A tryptophan lies among the strands of this target site, with phenylalanines and a lysine for neighbours and charged side chains around them. The target is a DUF861 domain-containing protein from Rhodanobacteraceae, possibly just one domain of it, and the binder is a 63-residue minibinder. Every structure and outcome here reflects how a computer model sees the interface, and none comes from an experiment.

Target sequence: MPNTLNFANNSVEPETDHPRPDRLLKGNPKRTTWLHYQNPTGEVFAGVWSCEVGAWRIEMGEREDEHFFVTEGACVLTGDDGTAVSCKAGESLVIPAGFKGVFEVTEPLTKHFMIVDRAG

Starting binder: NNETAHERAYREMVEALAEYLSPEEAEAEADAILDVVNRSPQFSAGQVRARLERVLERLRRAQ

Predicted starting complex, target first:
């Protein structure tokens, strides 16, 4: 029987990493992920993420969309066509399926995210 | 020696896949999963595990 989940009342062990060197453009930011929720089919993922200042290339899958809300800091996403969209504390952003570009963290960032990665 | 999350994910995937695949095939499949997940803005062990389980289900049905 599924229940609702408040991240504030849920304890998870965080995972840390850095962007792969072959995708890294600026800095070497430490990224930290608290994965609070994953649905039974492994298609919906939700949690909290933080990241130091830096930039790296990203490529979203054809079926992979992300919404996030920034609680601290700032970022800029620049598509391969050169279009840049910023997002700072108090704002939300959608990274749509198929997006290719650069994720740049300009001020140490915390975001609350949901990723939908559809199998079919 | 401290193992990164990436290194641990790789090793665990190869071990699980080796039940069904040759060592070379298991390594190639694990590399493919990690390559897809590492392209996203953030690494998610959950996405890795979900993708691995889908591969394992296909392999079990093929037996």
């Amino acid at each position: 029987m599924p229940n609702t989940l408040n991240f504030a009342n849920n304890s998870v062990e965080p995972e840390t990493d850095h962007p792969r060197p072959d995708r890294l453009l600026k800095g070497n930011p430490k990224r930290t992920t608290w994965l609070h929720y994953q649905n039974p089919t492994g298609e919906v993922f939700a949690g909290v993420w933080s990241c130091e200042v830096g930039a790296w290339r990203i490529e979203m899958g054809e079926r992979e969309d992300e919404h996030f809300f920034v609680t601290e800091g700032a970022c800029v996403l620049t598509g391969d066509d050169g279009t840049a969209v910023s997002c700072k504390a108090g704002e939300s952003l959608v990274i749509p399926a198929g997006f290719k570009g650069v994720f740049e963290v300009t001020e140490p960032l915390t975001k609350h995210f949901m990723i939908v990665d559809r199998a079919g | 020696n401290n193992e990164t999350a990436h290194e641990r994910a790789y090793r665990e995937m190869v071990e699980a896949l080796a039940e069904y695949l040759s060592p070379e095939e298991a390594e190639a499949e694990a590399d493919a999963i990690l390559d897809v997940v590492n392209r996203s803005p953030q690494f998610s062990a959950g996405q890795v595990r979900a993708r691995l389980e889908r591969v394992l289900e296909r392999l079990r049905r093929a037996q």

That tryptophan is the target's W49, and it meets a binder loop joining helices 2 and 3. Mutations always refer to the binder. Each mutant is made from, and compared with, the best design so far, called the working design.

## Mutant 1: F43W/R49P

Binder F43, in the loop, grazes target D17, R31 and T33, while binder R49, in helix 3, skims target Q38. What does F43W/R49P do?

Prediction: It weakens binding, and no reliable complex emerges. Proline may disrupt the helix, or tryptophan may crowd the loop.

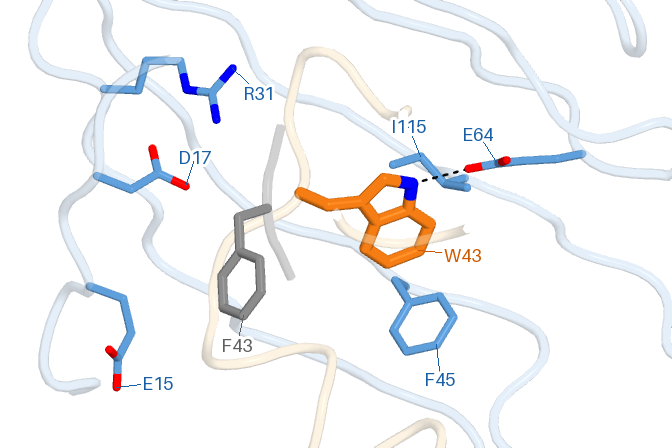
F43W near target D17, R31 and F45, with the old side chain gray, the new one orange and target residues blue. Here and below, any dashes link polar atoms that lie close in one sampled model; only those that persist from model to model count as bonds in the text.

## Mutant 2: Q42F/S44H/R54H

Binder Q42 rests on target W49, F113 and I115 and hydrogen-bonds to K111. Its loop neighbour S44 brushes target L35 and F45, and binder R54, in helix 3, leans on target A119. How does Q42F/S44H/R54H fare?

Prediction: It comes out behind, with no trustworthy placement. Phenylalanine cannot keep the hydrogen bond, though any of the three mutations could be responsible.

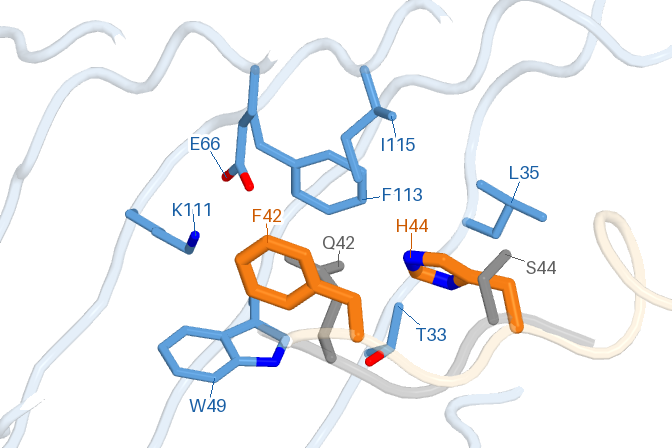
Q42F and S44H beside target L35, W49, K111 and F113.

## Mutant 3: A5N

Binder A5, in helix 1, only grazes target T16. Does A5N make a difference?

Prediction: Binding is about the same. Asparagine grazes that threonine too, suggesting a peripheral position.

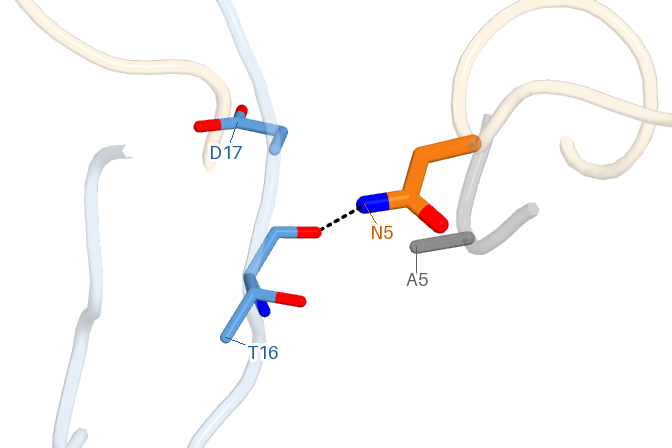
A5N near target T16 and D17.

## Mutant 4: N38D/Q42G

Binder N38, in helix 2, lies against target R20, and binder Q42 reaches target W49 and K111. What follows from N38D/Q42G?

Prediction: The mutant comes out level and is not kept. Binder D38 forms a salt bridge with target R20, and binder D35 gains one with target R23. The glycine gives up glutamine's packing and hydrogen bond, and binder P41 leaves target I58. Gains and losses may cancel.

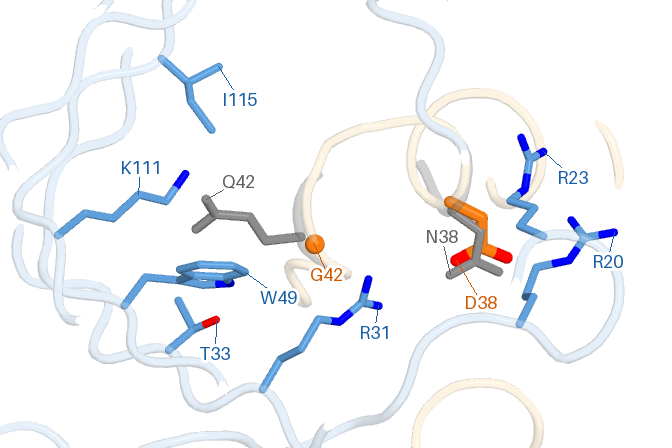
Q42G and N38D with target R20, R23, W49 and K111.

## Mutant 5: S40D/A50V/R54M

In the loop, binder S40 hydrogen-bonds to target E64. On helix 3, binder A50 and R54 rest on target G42 and A119, respectively. Where does S40D/A50V/R54M land?

Prediction: It lands behind, and the model cannot settle on a complex. Aspartate facing a glutamate could be repelled, but that effect is not isolated.

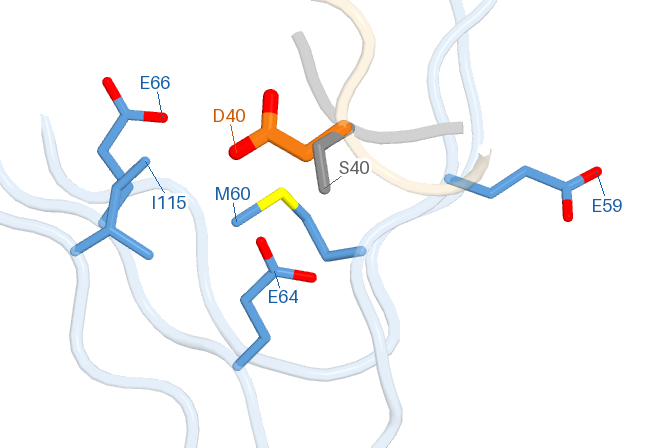
S40D near target E59, E64 and E66.

## Mutant 6: R39K/A50P/R54A

Binder R39, in helix 2, holds target E59 by a salt bridge and a backbone hydrogen bond, while lying against the like-charged R23. Binder A50 and R54 meet target G42 and A119. What about R39K/A50P/R54A?

Prediction: Binding weakens, and the binder's placement is uncertain. Lysine preserves the charge, so the proline within helix 3 or the shortened side chain at 54 seems more suspect.

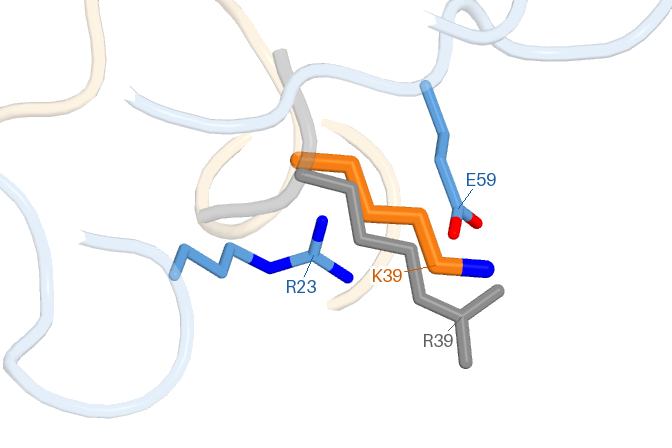
R39K beside target R23 and E59.

## Mutant 7: V36E

Binder V36, in helix 2, has no lasting contact with the target. What happens with V36E?

Prediction: It greatly strengthens binding and becomes the working design. The glutamate has no lasting contact either, so direct contacts do not explain the gain. Elsewhere, binder D35 bridges to target R23, binder R51 bridges to target E64, and binder R54 bonds to the backbone of target D117, which loses its bond to binder Q47. The effect may be an indirect shift in how the binder sits.

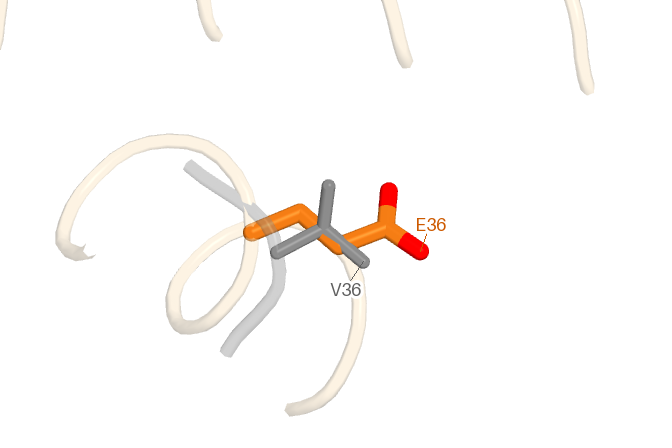
V36E, with no target residue close enough to draw.

## Mutant 8: G46Q

Binder G46, in helix 3, lightly touches target L35, Q38 and F45. How does G46Q compare?

Prediction: It comes out behind. The glutamine does press on target L35, but a side chain here may keep the helix from sitting close.

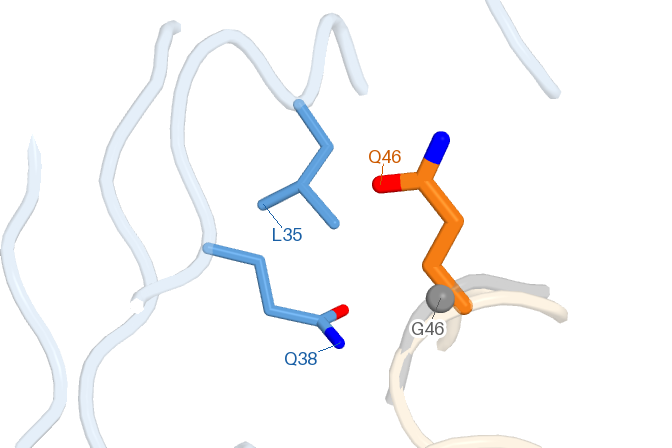
G46Q beside target L35 and Q38.

## Mutant 9: Q47E/R54W

Binder Q47, in helix 3, lies on target F45. Binder R54 now bonds to the backbones of target G42 and D117, forms a salt bridge with D117 and rests on A119. What is the effect of Q47E/R54W?

Prediction: It weakens binding sharply, leaving no dependable complex. Adding a negative charge and removing a positive one probably both suit the acidic surface around target E64 and D117 poorly.

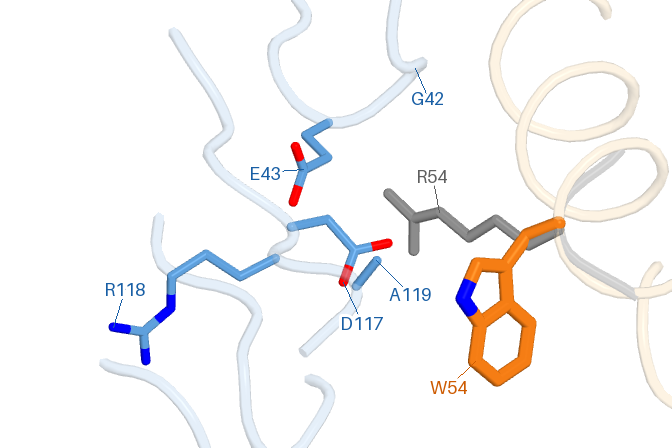
R54W laid onto the earlier design's pose, near target G42, D117 and A119.

## Mutant 10: A45L

Binder A45, in helix 3, hydrogen-bonds through its backbone to target E15. What does A45L bring?

Prediction: It strengthens binding and is carried forward. Leucine keeps the backbone bond and also lies against target E15, a plausible source of the gain.

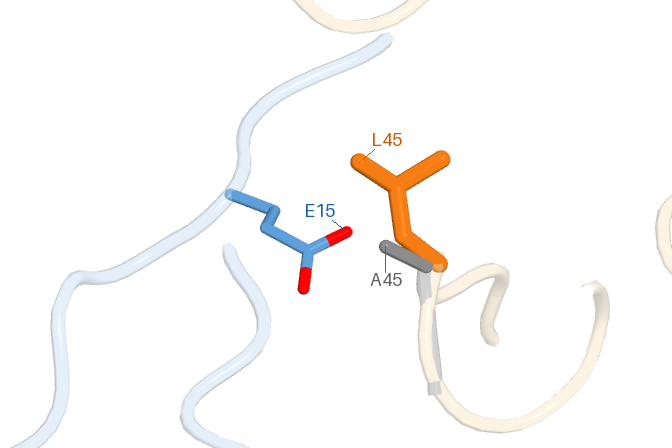
A45L beside target E15.

## Mutant 11: S44N/L45Q/R51K

Binder S44 now rests on target L35, binder L45 on target E15, and binder R51, in helix 3, forms a salt bridge with target D117. How does S44N/L45Q/R51K do?

Prediction: Binding is essentially unchanged, and the working design stays. The asparagine meets target F45, the glutamine lies on E15 without the backbone bond, and the lysine keeps the bridge. Hydrogen bonds come and go elsewhere, perhaps evening out.

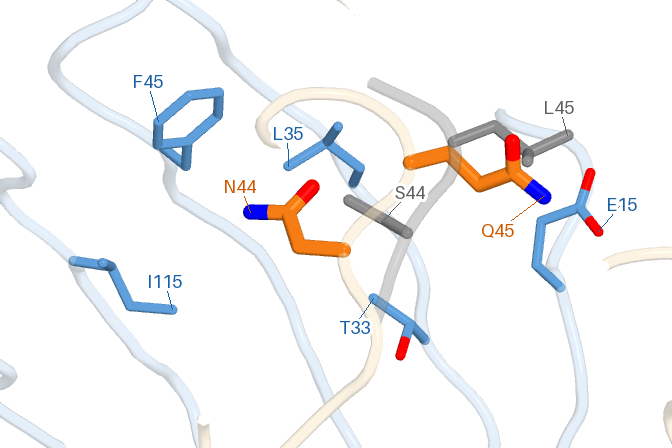
S44N and L45Q with target E15, L35 and F45.

## Mutant 12: Q42M/R54K

Binder Q42 now hydrogen-bonds to both target E66 and K111 beside W49, and binder R54 still holds target G42 and D117. What comes of Q42M/R54K?

Prediction: The mutant falls far behind, with no credible placement. Methionine lacks glutamine's amide, and lysine offers fewer hydrogen-bonding options than arginine. Either loss could matter.

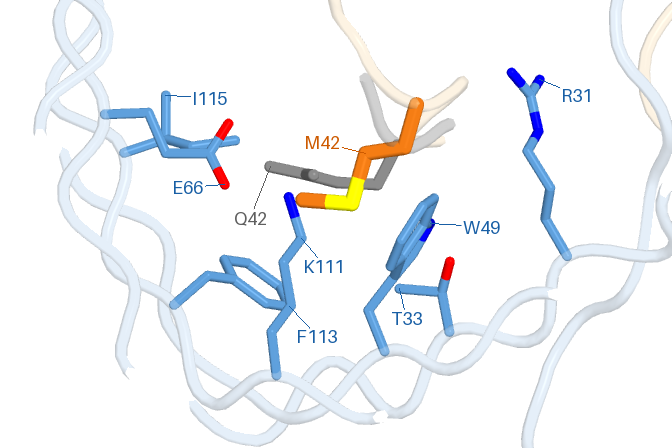
Q42M among target W49, E66, K111 and F113.

## Mutant 13: R39S/Q42R/A50V

Binder R39 pairs with target E59, binder Q42 with target E66 and K111, and binder A50 nestles against target G42 and F45. What does R39S/Q42R/A50V do?

Prediction: Binding is much weaker, and the complex is left unresolved. Arginine might clash with target K111, or valine might be too bulky, but the mutations cannot be separated.

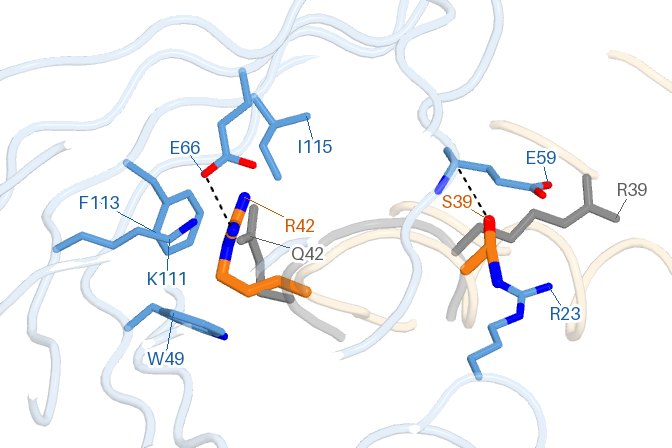
Q42R and R39S with target R23, W49, E59 and K111.

## Mutant 14: D35S

Binder D35, in helix 2, forms salt bridges with target R20 and R23. Where does D35S come out?

Prediction: It comes out far behind. Serine merely brushes target R20, and both bridges vanish. As the only mutation, it points strongly to the value of a negative charge here.

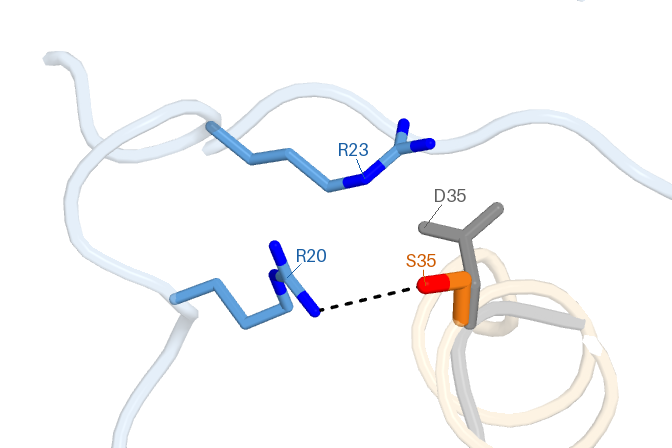
D35S facing target R20 and R23.

## Mutant 15: N38D/R39G

Binder N38 lies on target R20, and binder R39 pairs with target E59 while close to R23. How does N38D/R39G fare?

Prediction: It strengthens binding and becomes the working design. Binder D38 bridges to both target arginines, while glycine keeps the backbone bond to E59. Binder D35 adds a backbone bond to target R23, and binder Q47 bonds to target E64 and D117, though binder Q42 leaves target I115. Added attraction and relieved repulsion together probably outweigh the lost salt bridge.

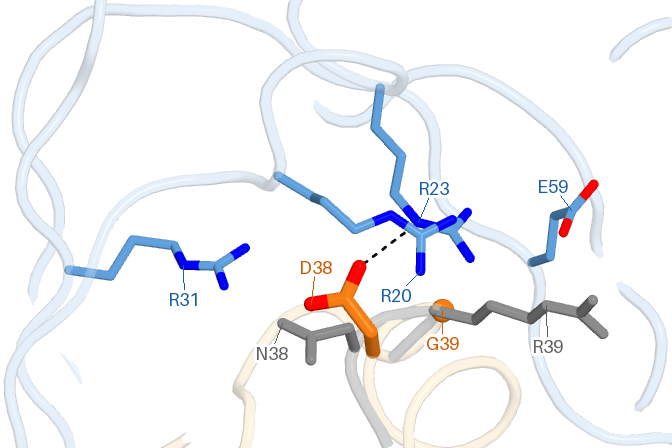
R39G and N38D with target R20, R23 and E59.

## Mutant 16: S44P

Binder S44 now just skims target E15 and L35. What is the effect of S44P?

Prediction: Binding weakens greatly. Proline makes no lasting contact, binder D35 loses its bonds to target R23, and binder Q42 loses its bond to target E66. The rigid ring likely reshapes the loop and displaces these partners.

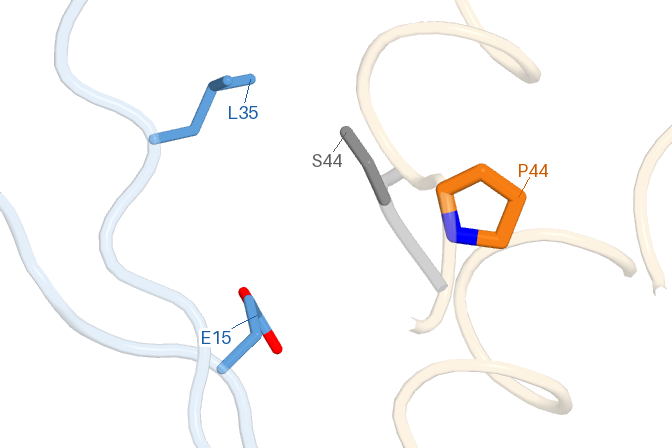
S44P near target E15 and L35.

## Mutant 17: Q42G/G46Q

Binder Q42 rests on target W49 and F113 and bonds to E66 and K111, while binder G46 grazes target L35, Q38 and F45. What follows from Q42G/G46Q?

Prediction: The mutant drops far behind. The new glycine scarcely reaches target W49 and E66, and the new glutamine presses on L35. Binder H6 meets target R20 and binder R49 bridges to target E15, but binder D35 loses both arginines. G46Q is already unfavourable alone, and it may compound a loss at 42 that mutant 4 absorbs.

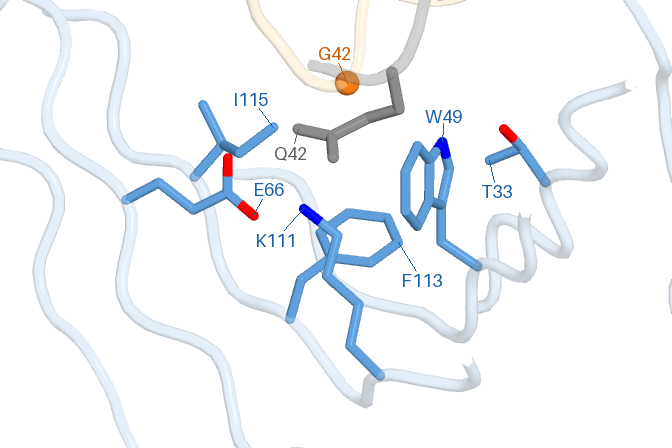
Q42G among target W49, E66, K111 and F113.

## Mutant 18: D35W/Q42H/G46V

Binder D35 holds target R20 and R23, binder Q42 bonds to target E66 and K111, and binder G46 skims target L35 and F45. How does D35W/Q42H/G46V compare?

Prediction: It weakens binding by a wide margin. Histidine lies on target W49, F113 and I115 without the hydrogen bonds, and valine meets L35 and F45. Tryptophan only brushes the arginines. The extra packing apparently cannot replace the polar contacts.

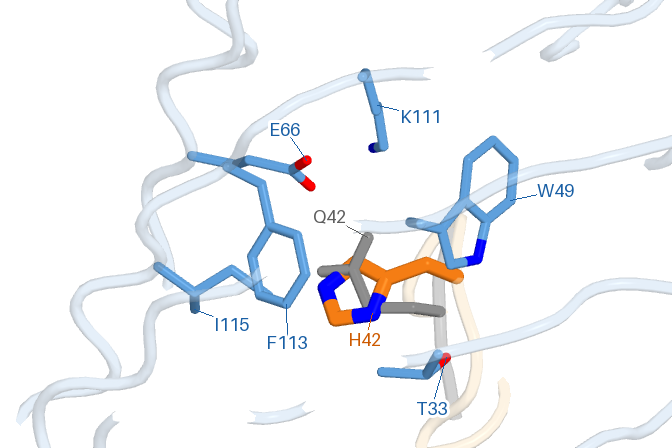
Q42H beside target W49, K111, F113 and I115.

## Mutant 19: S44L/L45S/Q47R

Binder S44 grazes target E15 and L35, and binder L45 packs and bonds with target E15. Binder Q47 lies on target F45 and bonds to E64 and D117. What does S44L/L45S/Q47R bring?

Prediction: It comes out ahead and is kept. Leucine settles on target F45, F113 and I115, and arginine forms salt bridges with E64 and D117, while serine hardly touches E15. Binder R54 trades its bonds to target G42 and D117 for one to the backbone of T41. Hydrophobic packing and charge pairing plausibly share the credit.

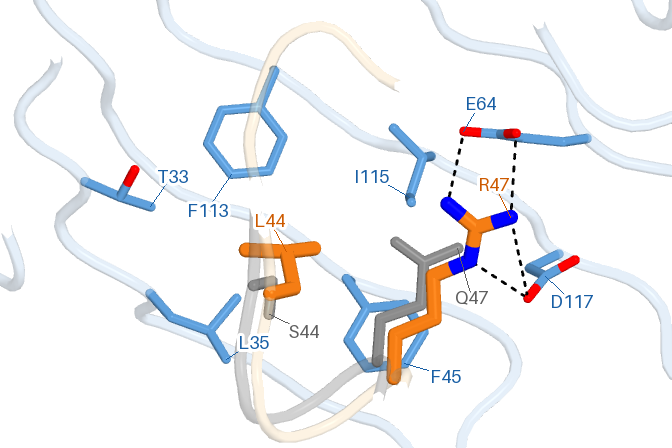
Q47R and S44L with target F45, E64, F113, I115 and D117.

## The resulting design

Mutant 19 is the best design overall, carrying V36E/N38D/R39G/S44L/A45S/Q47R relative to the start. It is predicted to bind far more strongly than the starting binder, with a confidently modelled interface.

Final binder: NNETAHERAYREMVEALAEYLSPEEAEAEADAILDEVDGSPQFLSGRVRARLERVLERLRRAQ

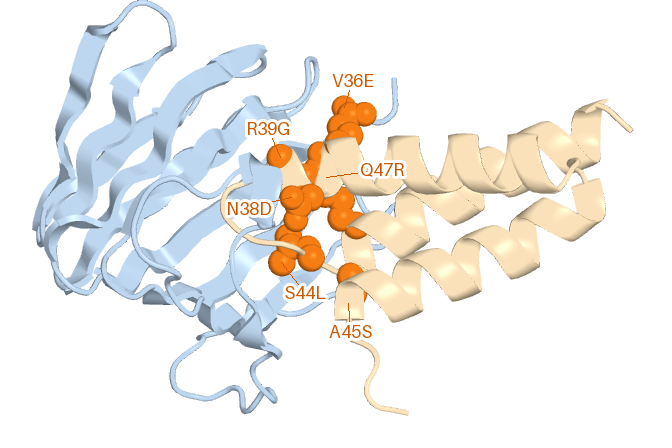
The whole final complex, with the target pale blue, the binder pale orange and side chains that differ from the start as orange spheres.

## What this target wants

The predictions favour an acidic helix 2 facing target R20 and R23. Aspartate at binder position 35 has the clearest support, while aspartate at 38 and glycine at 39 help as a pair. Glutamate at 36 gives a large predicted gain without a lasting contact of its own.

In the binder's loop, they favour S40 bonding to target E64, P41 resting on target I58 and F103, and a glutamine at 42 that combines packing on target W49 with bonds to E66 and K111. Leucine at 44 suits the target's hydrophobic patch of F45, F113 and I115, though it is never tested alone.

On helix 3, the favoured pattern is small residues at 46 and 50, with positive side chains at 47 and 51 toward target E64 and D117. Arginine stays at 54, where every replacement belongs to a losing combination. Position 45 appears more adaptable.

The predictions argue against removing the charge at binder position 35, putting proline at 44 or adding bulk at 46. Less firmly, since the evidence comes from combined mutations, they discourage prolines within helix 3, acidic residues at 40 or 47, and giving up the hydrogen bonds at 42.